# Designing a nanobody against a DUF3343 domain-containing protein

Target, a DUF3343 domain-containing protein from a Bacillota bacterium: MIGNSDTGKTLVVTFPSTHQALKFDRSFKARELDYQLTPVPRQISSSCGLAARVRGVVLERLLAELVAAGTEYEEVYLFSPGSKPELLTRYTE

Starting nanobody, numbered sequentially along its chain: QVQLVESGGGLVQPGGSLRLSCAASGFPIRDYVASWVRQAPGEGFEWVSSIDDEGYTADGDSAKGRFTTSRDDAKNTLYLQMSNLQPEDTGVYYCATEIVSPRGDRSISWGQGTQVTVSS

All structures and binding effects described here were predicted by computation, not measured in the laboratory.

## Trial 1: T57I and I99P

With T57I in CDR2 and I99P in CDR3, predicted binding improved over the starting design. Binder position 57 only grazed target K29 as either residue, and position 99 made no steady contact. Nearby, binder V100 gained packing on target H19, while binder V33 lost its contact with target L22. Proline may have helped shape CDR3, but the contacts offered no direct explanation. This pair became the running best.

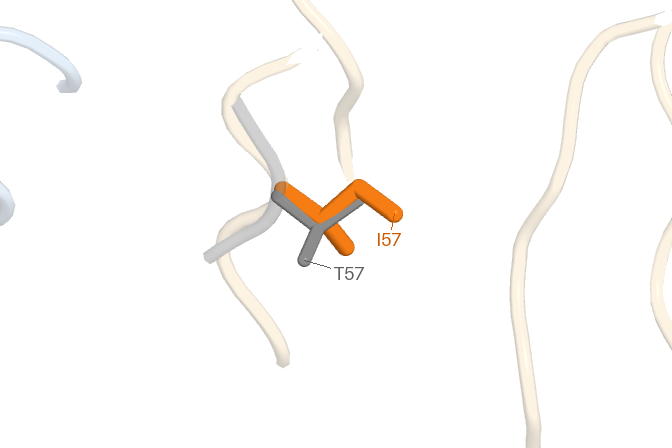
T57I, with the old side chain gray and the new one orange; target residues, blue in these close-ups, are too distant to appear here. These views use one predicted model apiece and draw its polar contacts as dashes; a bond that most other predictions lack is treated as absent in the text.

## Trial 2: D53I, E54D and P102L

Combining D53I and E54D in CDR2 with P102L in CDR3 improved predicted binding. Binder I53 packed on target H19, which the aspartate had only brushed, and L102 reached target P16, where proline had made no steady contact. The shorter D54 kept the salt bridge to target R26. Binder D52 also gained a hydrogen bond to H19 and packing on target H19 and L22.

Aliphatic side chains suit the faces of histidine and proline rings, so added packing was a plausible cause, though no single edit could be credited. All three were carried forward.

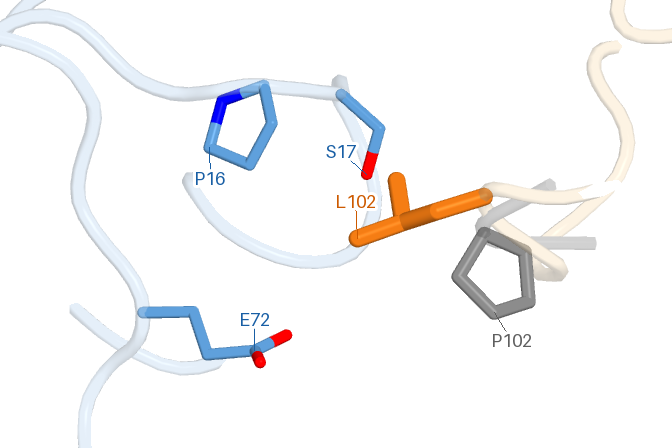
P102L beside target P16, S17 and E72.

## Trial 3: V33P, D52P and L102V

V33P in CDR1, D52P in CDR2 and L102V in CDR3 sharply reduced predicted binding. The variant had no reliable docked arrangement to inspect. In the running best, binder V33 lay against target T18, H19 and L22, D52 hydrogen-bonded to H19, and L102 covered target P16. Proline cannot replace that hydrogen bond and might have distorted the backbone at either site. The edits were dropped.

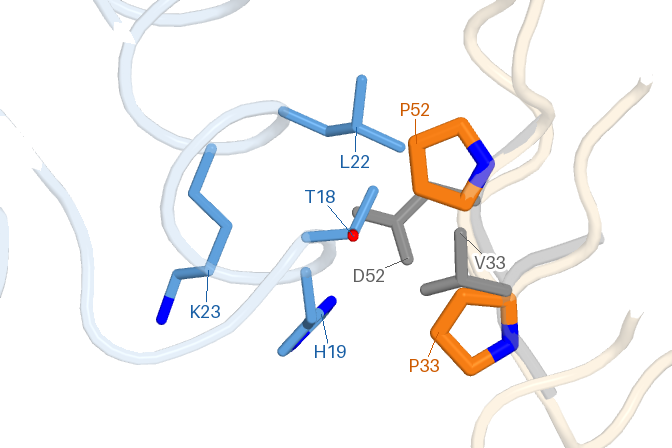
V33P and D52P, overlaid on the earlier design's pose, with target T18, H19, L22 and K23.

## Trial 4: D54Y and L102S

The variant carrying D54Y and L102S came out far behind in the prediction. Binder Y54 merely skimmed target R26, losing the salt bridge, and S102 only grazed target P16 and S17. Binder D52 and I53 both lost their hold on target H19. A new backbone hydrogen bond from binder G104 to P16 apparently could not offset the lost charge pair and packing. Neither edit was kept.

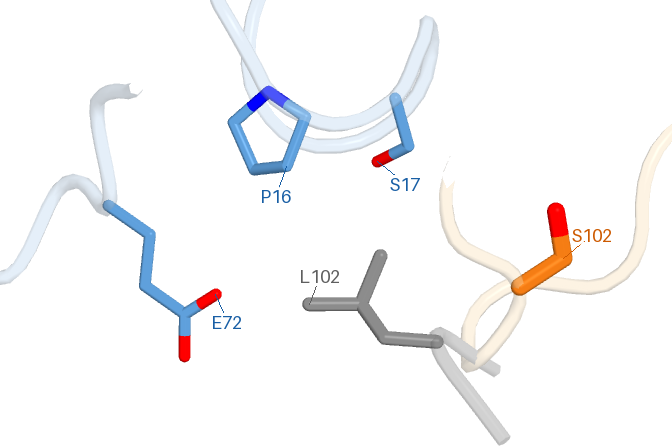
L102S with target P16, S17 and E72.

## Trial 5: D52E

On its own, D52E greatly reduced predicted binding. Like aspartate, binder E52 hydrogen-bonded to target H19 and packed on H19 and L22. However, binder I53 lost H19, while W110 picked up target C48. The extra methylene may have nudged the neighboring loop out of register, though these contacts hardly explained so large a loss. Aspartate stayed.

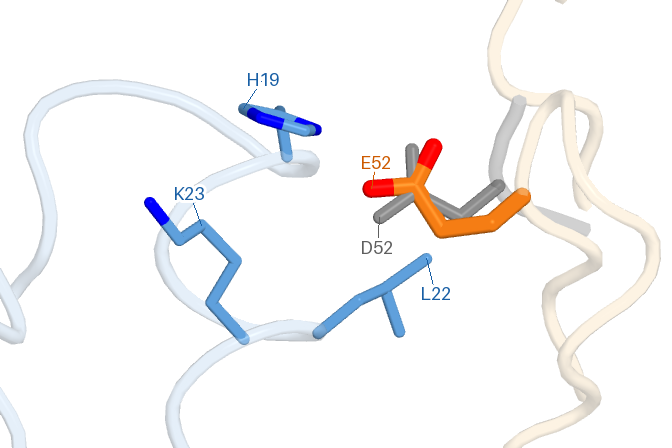
D52E among target H19, L22 and K23.

## Trial 6: V33L and Y56I

Pairing V33L with Y56I in CDR2 left the design far behind the running best in the prediction. No dependable complex emerged. Binder Y56 had lain along target D25, R26 and K29 and hydrogen-bonded to D25. Isoleucine offers neither a broad ring nor a side-chain donor, and leucine might have fitted poorly in V33's place. Either could have contributed, and both were discarded.

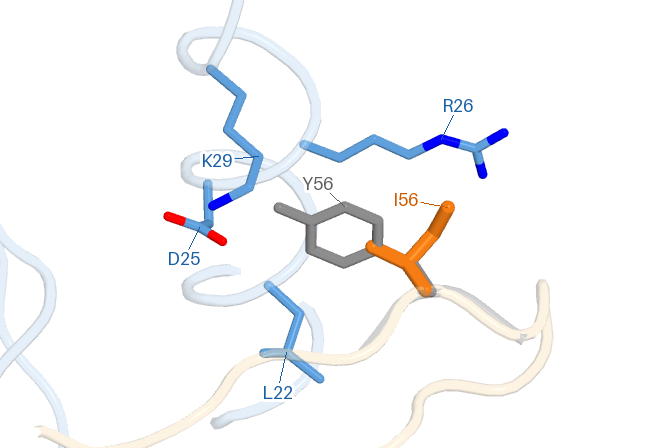
Y56I, overlaid on the earlier design's pose, with target L22, D25, R26 and K29.

## Trial 7: S50N and Y56D

Predicted binding fell steeply with S50N and Y56D, both in CDR2. The binder could not be placed with confidence. Its small S50 had packed on target L22, where asparagine might have been crowded. Aspartate at 56 removed the ring and would have put a negative charge near target D25, a likely repulsion despite the basic residues nearby. The running best stood.

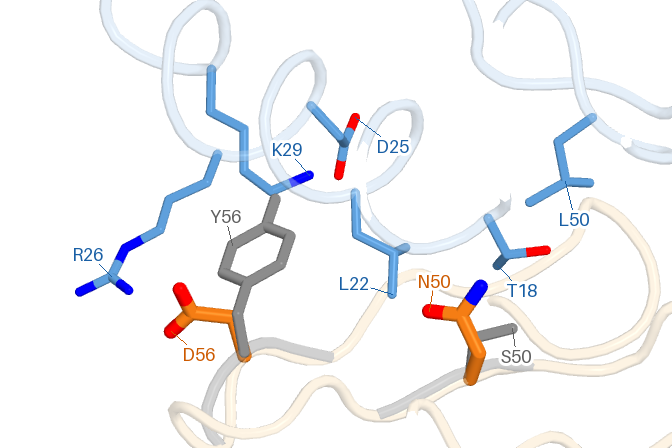
Y56D and S50N, overlaid on the earlier design's pose, with target T18, L22, D25, R26, K29 and L50.

## Trial 8: V33I, V100I and L102N

Together, V33I, V100I in CDR3 and L102N greatly reduced predicted binding. Binder I33 kept target T18 and H19 but lost L22, despite being larger than valine. I100 packed on H19 as before, N102 made no steady contact in place of leucine's packing on target P16, and binder I53 lost H19. The combined loss of packing probably mattered, and none of the edits was retained.

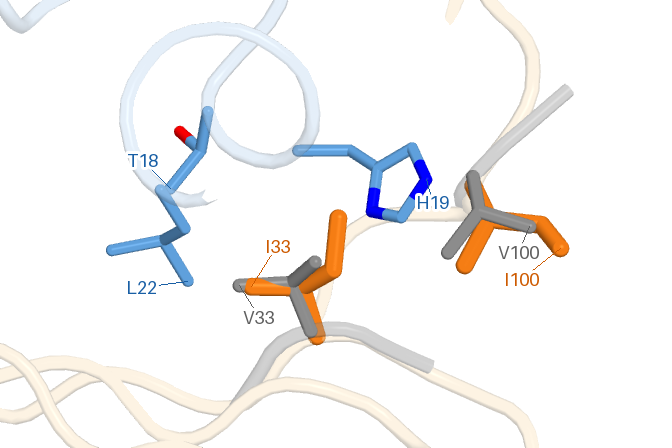
V33I and V100I against target T18, H19 and L22.

## Trial 9: S50P, D52S and R106Y

S50P and D52S, with R106Y in CDR3, came out far behind in the prediction. There was no trustworthy pose. The edits replaced binder S50 against target L22, D52 at target H19, and R106, which had hydrogen-bonded to the backbone of target P16. Serine and tyrosine can form hydrogen bonds, but perhaps not with the required geometry, and proline may have strained the backbone. All were dropped.

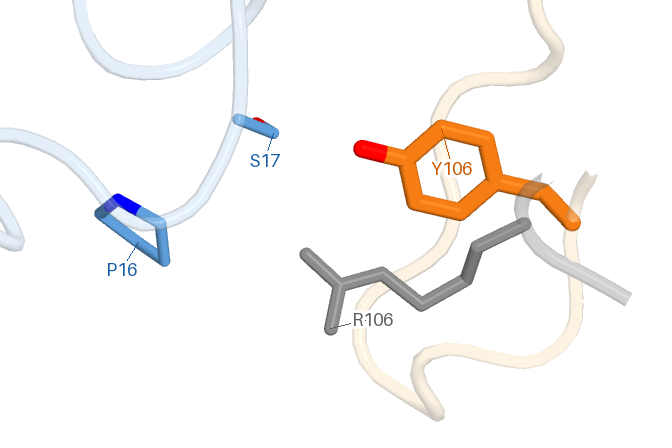
R106Y, overlaid on the earlier design's pose, with target P16 and S17.

## Trial 10: Y56W, A58I and E98N

With Y56W and A58I in CDR2 and E98N in CDR3, predicted binding was strongly reduced. The docking was too uncertain to assign new contacts. Binder E98 had packed on target T18 and hydrogen-bonded to both its backbone and side chain, which a shorter, neutral asparagine might not manage. Binder A58 had lightly touched target L22, D25 and L37, possibly leaving little room for isoleucine. The effect of tryptophan beside target D25 could not be separated from these, and the set was rejected.

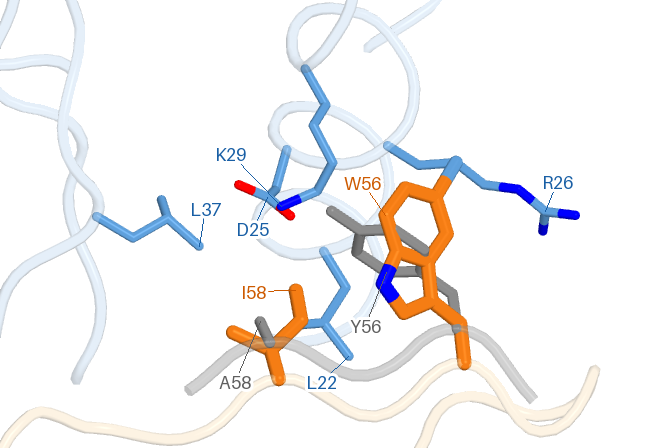
Y56W and A58I with target L22, D25, R26, K29 and L37.

## Trial 11: V33Q, D52L and I53N

The combination of V33Q, D52L and I53N fell far behind in the prediction. It yielded no credible arrangement on the target. All three original binder residues had contacted target H19. The edits made two hydrophobic positions polar and removed the hydrogen-bonding carboxylate, plausibly reversing the pattern that suited this histidine. The running best was retained.

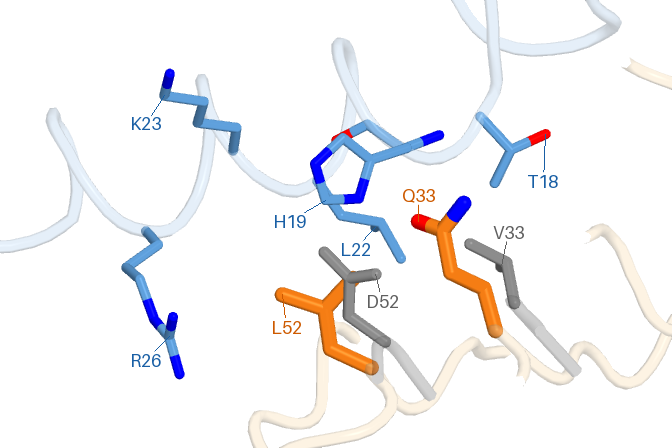
D52L and V33Q with target T18, H19, L22, K23 and R26.

## Trial 12: V33L

V33L alone reduced predicted binding by a wide margin. Binder L33 packed on target T18 and H19 but missed L22, as isoleucine had. Binder Y56 and A58 gained packing on L22, while I53 lost H19. This suggested that extra bulk shifted the binder against the target helix, and it meant that V33L could have accounted for much of the loss in trial 6. Valine stayed.

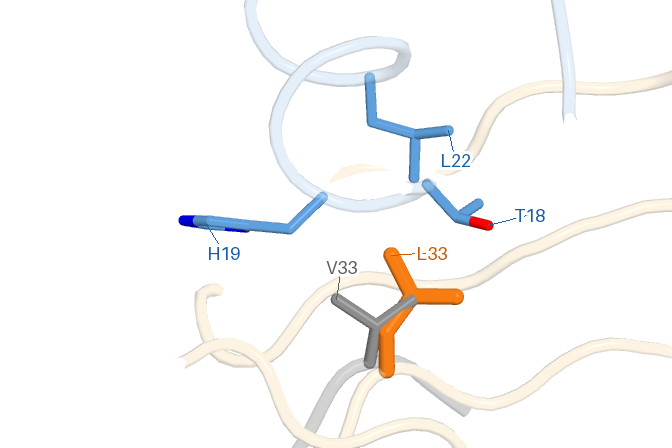
V33L beside target T18, H19 and L22.

## Trial 13: S50G, Y56F and E98D

Predicted binding dropped sharply with S50G, Y56F and E98D. No well-defined complex was obtained. Each edit trimmed a binder side chain that had touched the target: the serine on L22, the tyrosine that hydrogen-bonded to D25, and the glutamate reaching T18. Such modest changes may have added up by weakening several contacts at once. None was carried forward.

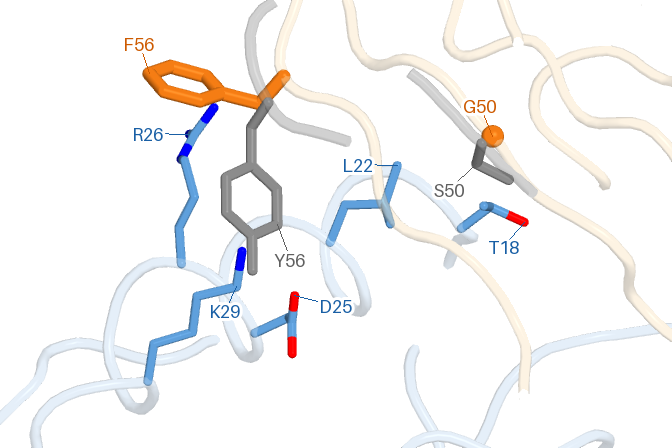
Y56F and S50G with target T18, L22, D25, R26 and K29.

## Trial 14: L102A

The single edit L102A reduced predicted binding. Binder A102 only brushed target P16 and S17, and I53 lost target H19. Binder R103 took up packing on P16 and W110 met target C48, but these apparently did not compensate. Alanine was probably too short to cover the proline ring, so leucine was kept.

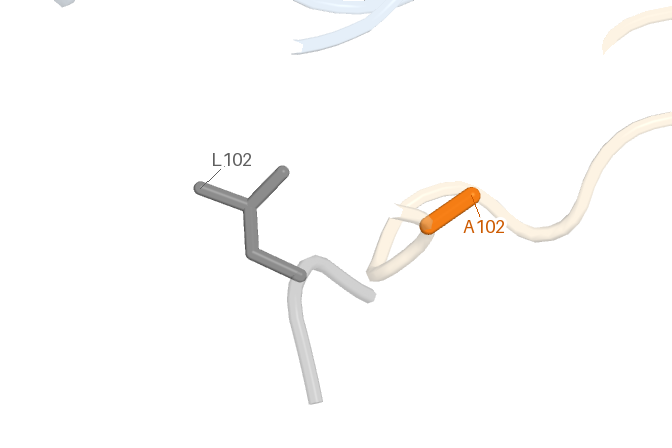
L102A, with the old binder overlaid on the new pose and no target residue near enough to draw.

## Trial 15: I53A and D54Y

I53A together with D54Y came out far behind in the prediction. Binder A53 made no steady contact, and Y54 only skimmed target H19 and R26. Binder D52 lost its hydrogen bond and its packing on target H19 and L22. Both variants containing D54Y had now lost the salt bridge and the D52 contact with H19, suggesting that an acid at 54 helped seat CDR2, although that edit was never tested alone. The pair was discarded.

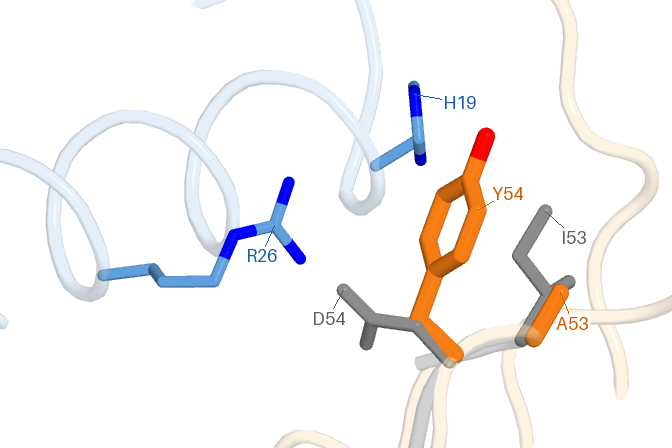
D54Y and I53A near target H19 and R26.

## Trial 16: L102P

Restoring the original proline with L102P reduced predicted binding. Binder P102 made no steady target contact, and I53 again lost target H19. Binder Y56 gained a hydrogen bond to the backbone of target R26, and D61 packed on target Q36, without making up the difference. This reversal isolated a benefit of leucine, presumably its reach to target P16, and L102 remained.

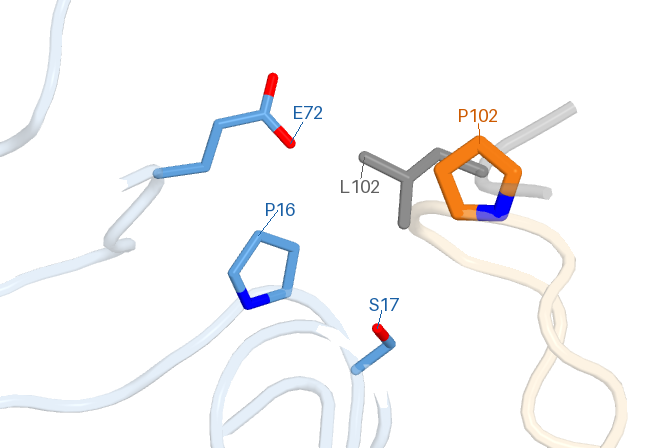
L102P with target P16, S17 and E72.

## Trial 17: V33S

With V33S, the design came out behind in the prediction. Binder S33 kept target T18 but lost H19 and L22, while binder E98 and R106 gained packing on target S17. The penalty was milder than for leucine, suggesting that this site tolerated too little bulk better than too much. Valine, the only residue tried here that was seen to span all three helix residues, was retained.

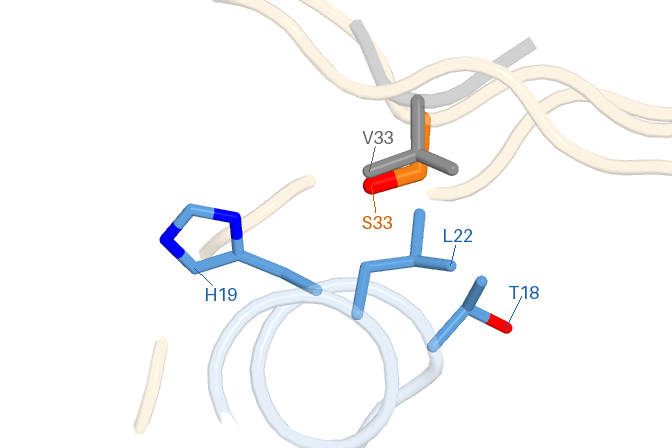
V33S facing target T18, H19 and L22.

## Trial 18: Y56W

Y56W by itself improved predicted binding. Binder W56 kept tyrosine's packing on target D25, R26 and K29 and its hydrogen bond to D25, and added packing on target L22. Framework W47 also gained contact with target P39. The indole probably suited this site because it covered more of the helix while still offering a donor. The loss in trial 10 therefore pointed to A58I, E98N or the combination. W56 joined the running best.

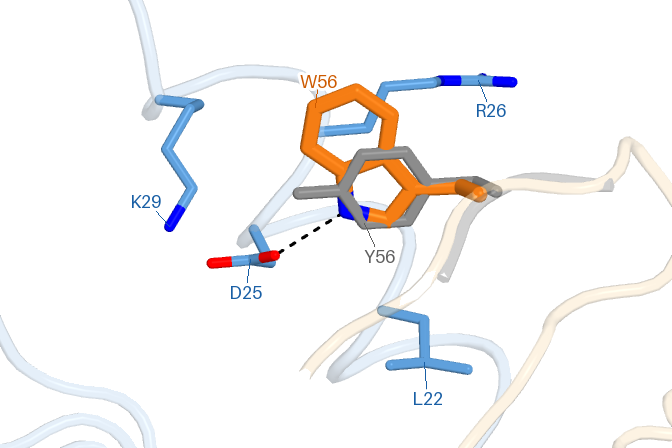
Y56W against target L22, D25, R26 and K29.

## The final design

The best design overall came from trial 18 and carried D53I, E54D, Y56W, T57I, I99P and P102L. It came out far ahead of the start in the prediction, with a confidently modelled interface.

Final sequence: QVQLVESGGGLVQPGGSLRLSCAASGFPIRDYVASWVRQAPGEGFEWVSSIDIDGWIADGDSAKGRFTTSRDDAKNTLYLQMSNLQPEDTGVYYCATEPVSLRGDRSISWGQGTQVTVSS

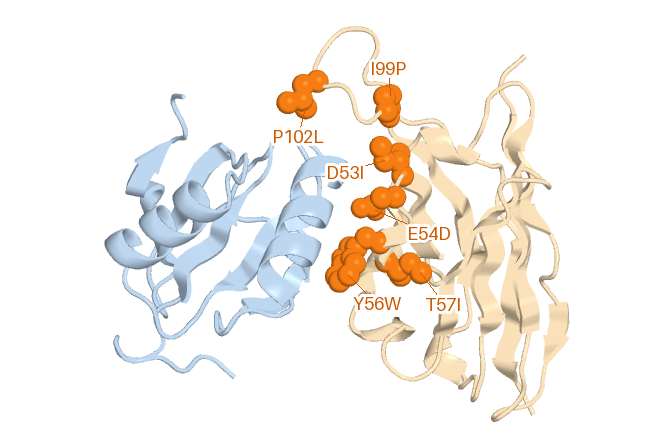
The whole final complex, with the target pale blue, the binder pale orange and side chains differing from the start as orange spheres.

## What this target wants from a binder

The predictions favored a close fit along the target helix from T18 to K29. Binder V33 supplied a compact hydrophobic contact with target T18, H19 and L22, with the small S50 also against L22. Target H19 took a hydrogen bond from binder D52 and packing from I53 and V100. Farther along, the favored partners were an acid at binder 54 for target R26 and a large aromatic with a donor at 56, best of all tryptophan, for target L22, D25, R26 and K29.

In CDR3, the predictions favored leucine at 102 over target P16. Binder E98 hydrogen-bonded to target T18 and R106 to the backbone of P16, though neither was edited alone. Framework W47 on target L37, P39 and L50, and D61 at target Q36, completed the interface but were never varied.

The clearest changes to avoid were leucine or serine at binder 33, glutamate at 52, and alanine or proline at 102. Losing the acid at 54 or the ring or donor at 56 also accompanied large predicted losses, but only alongside other edits. Side-chain size and reach appeared to matter as much as chemical class, since even the conservative V33L and D52E were heavily penalized.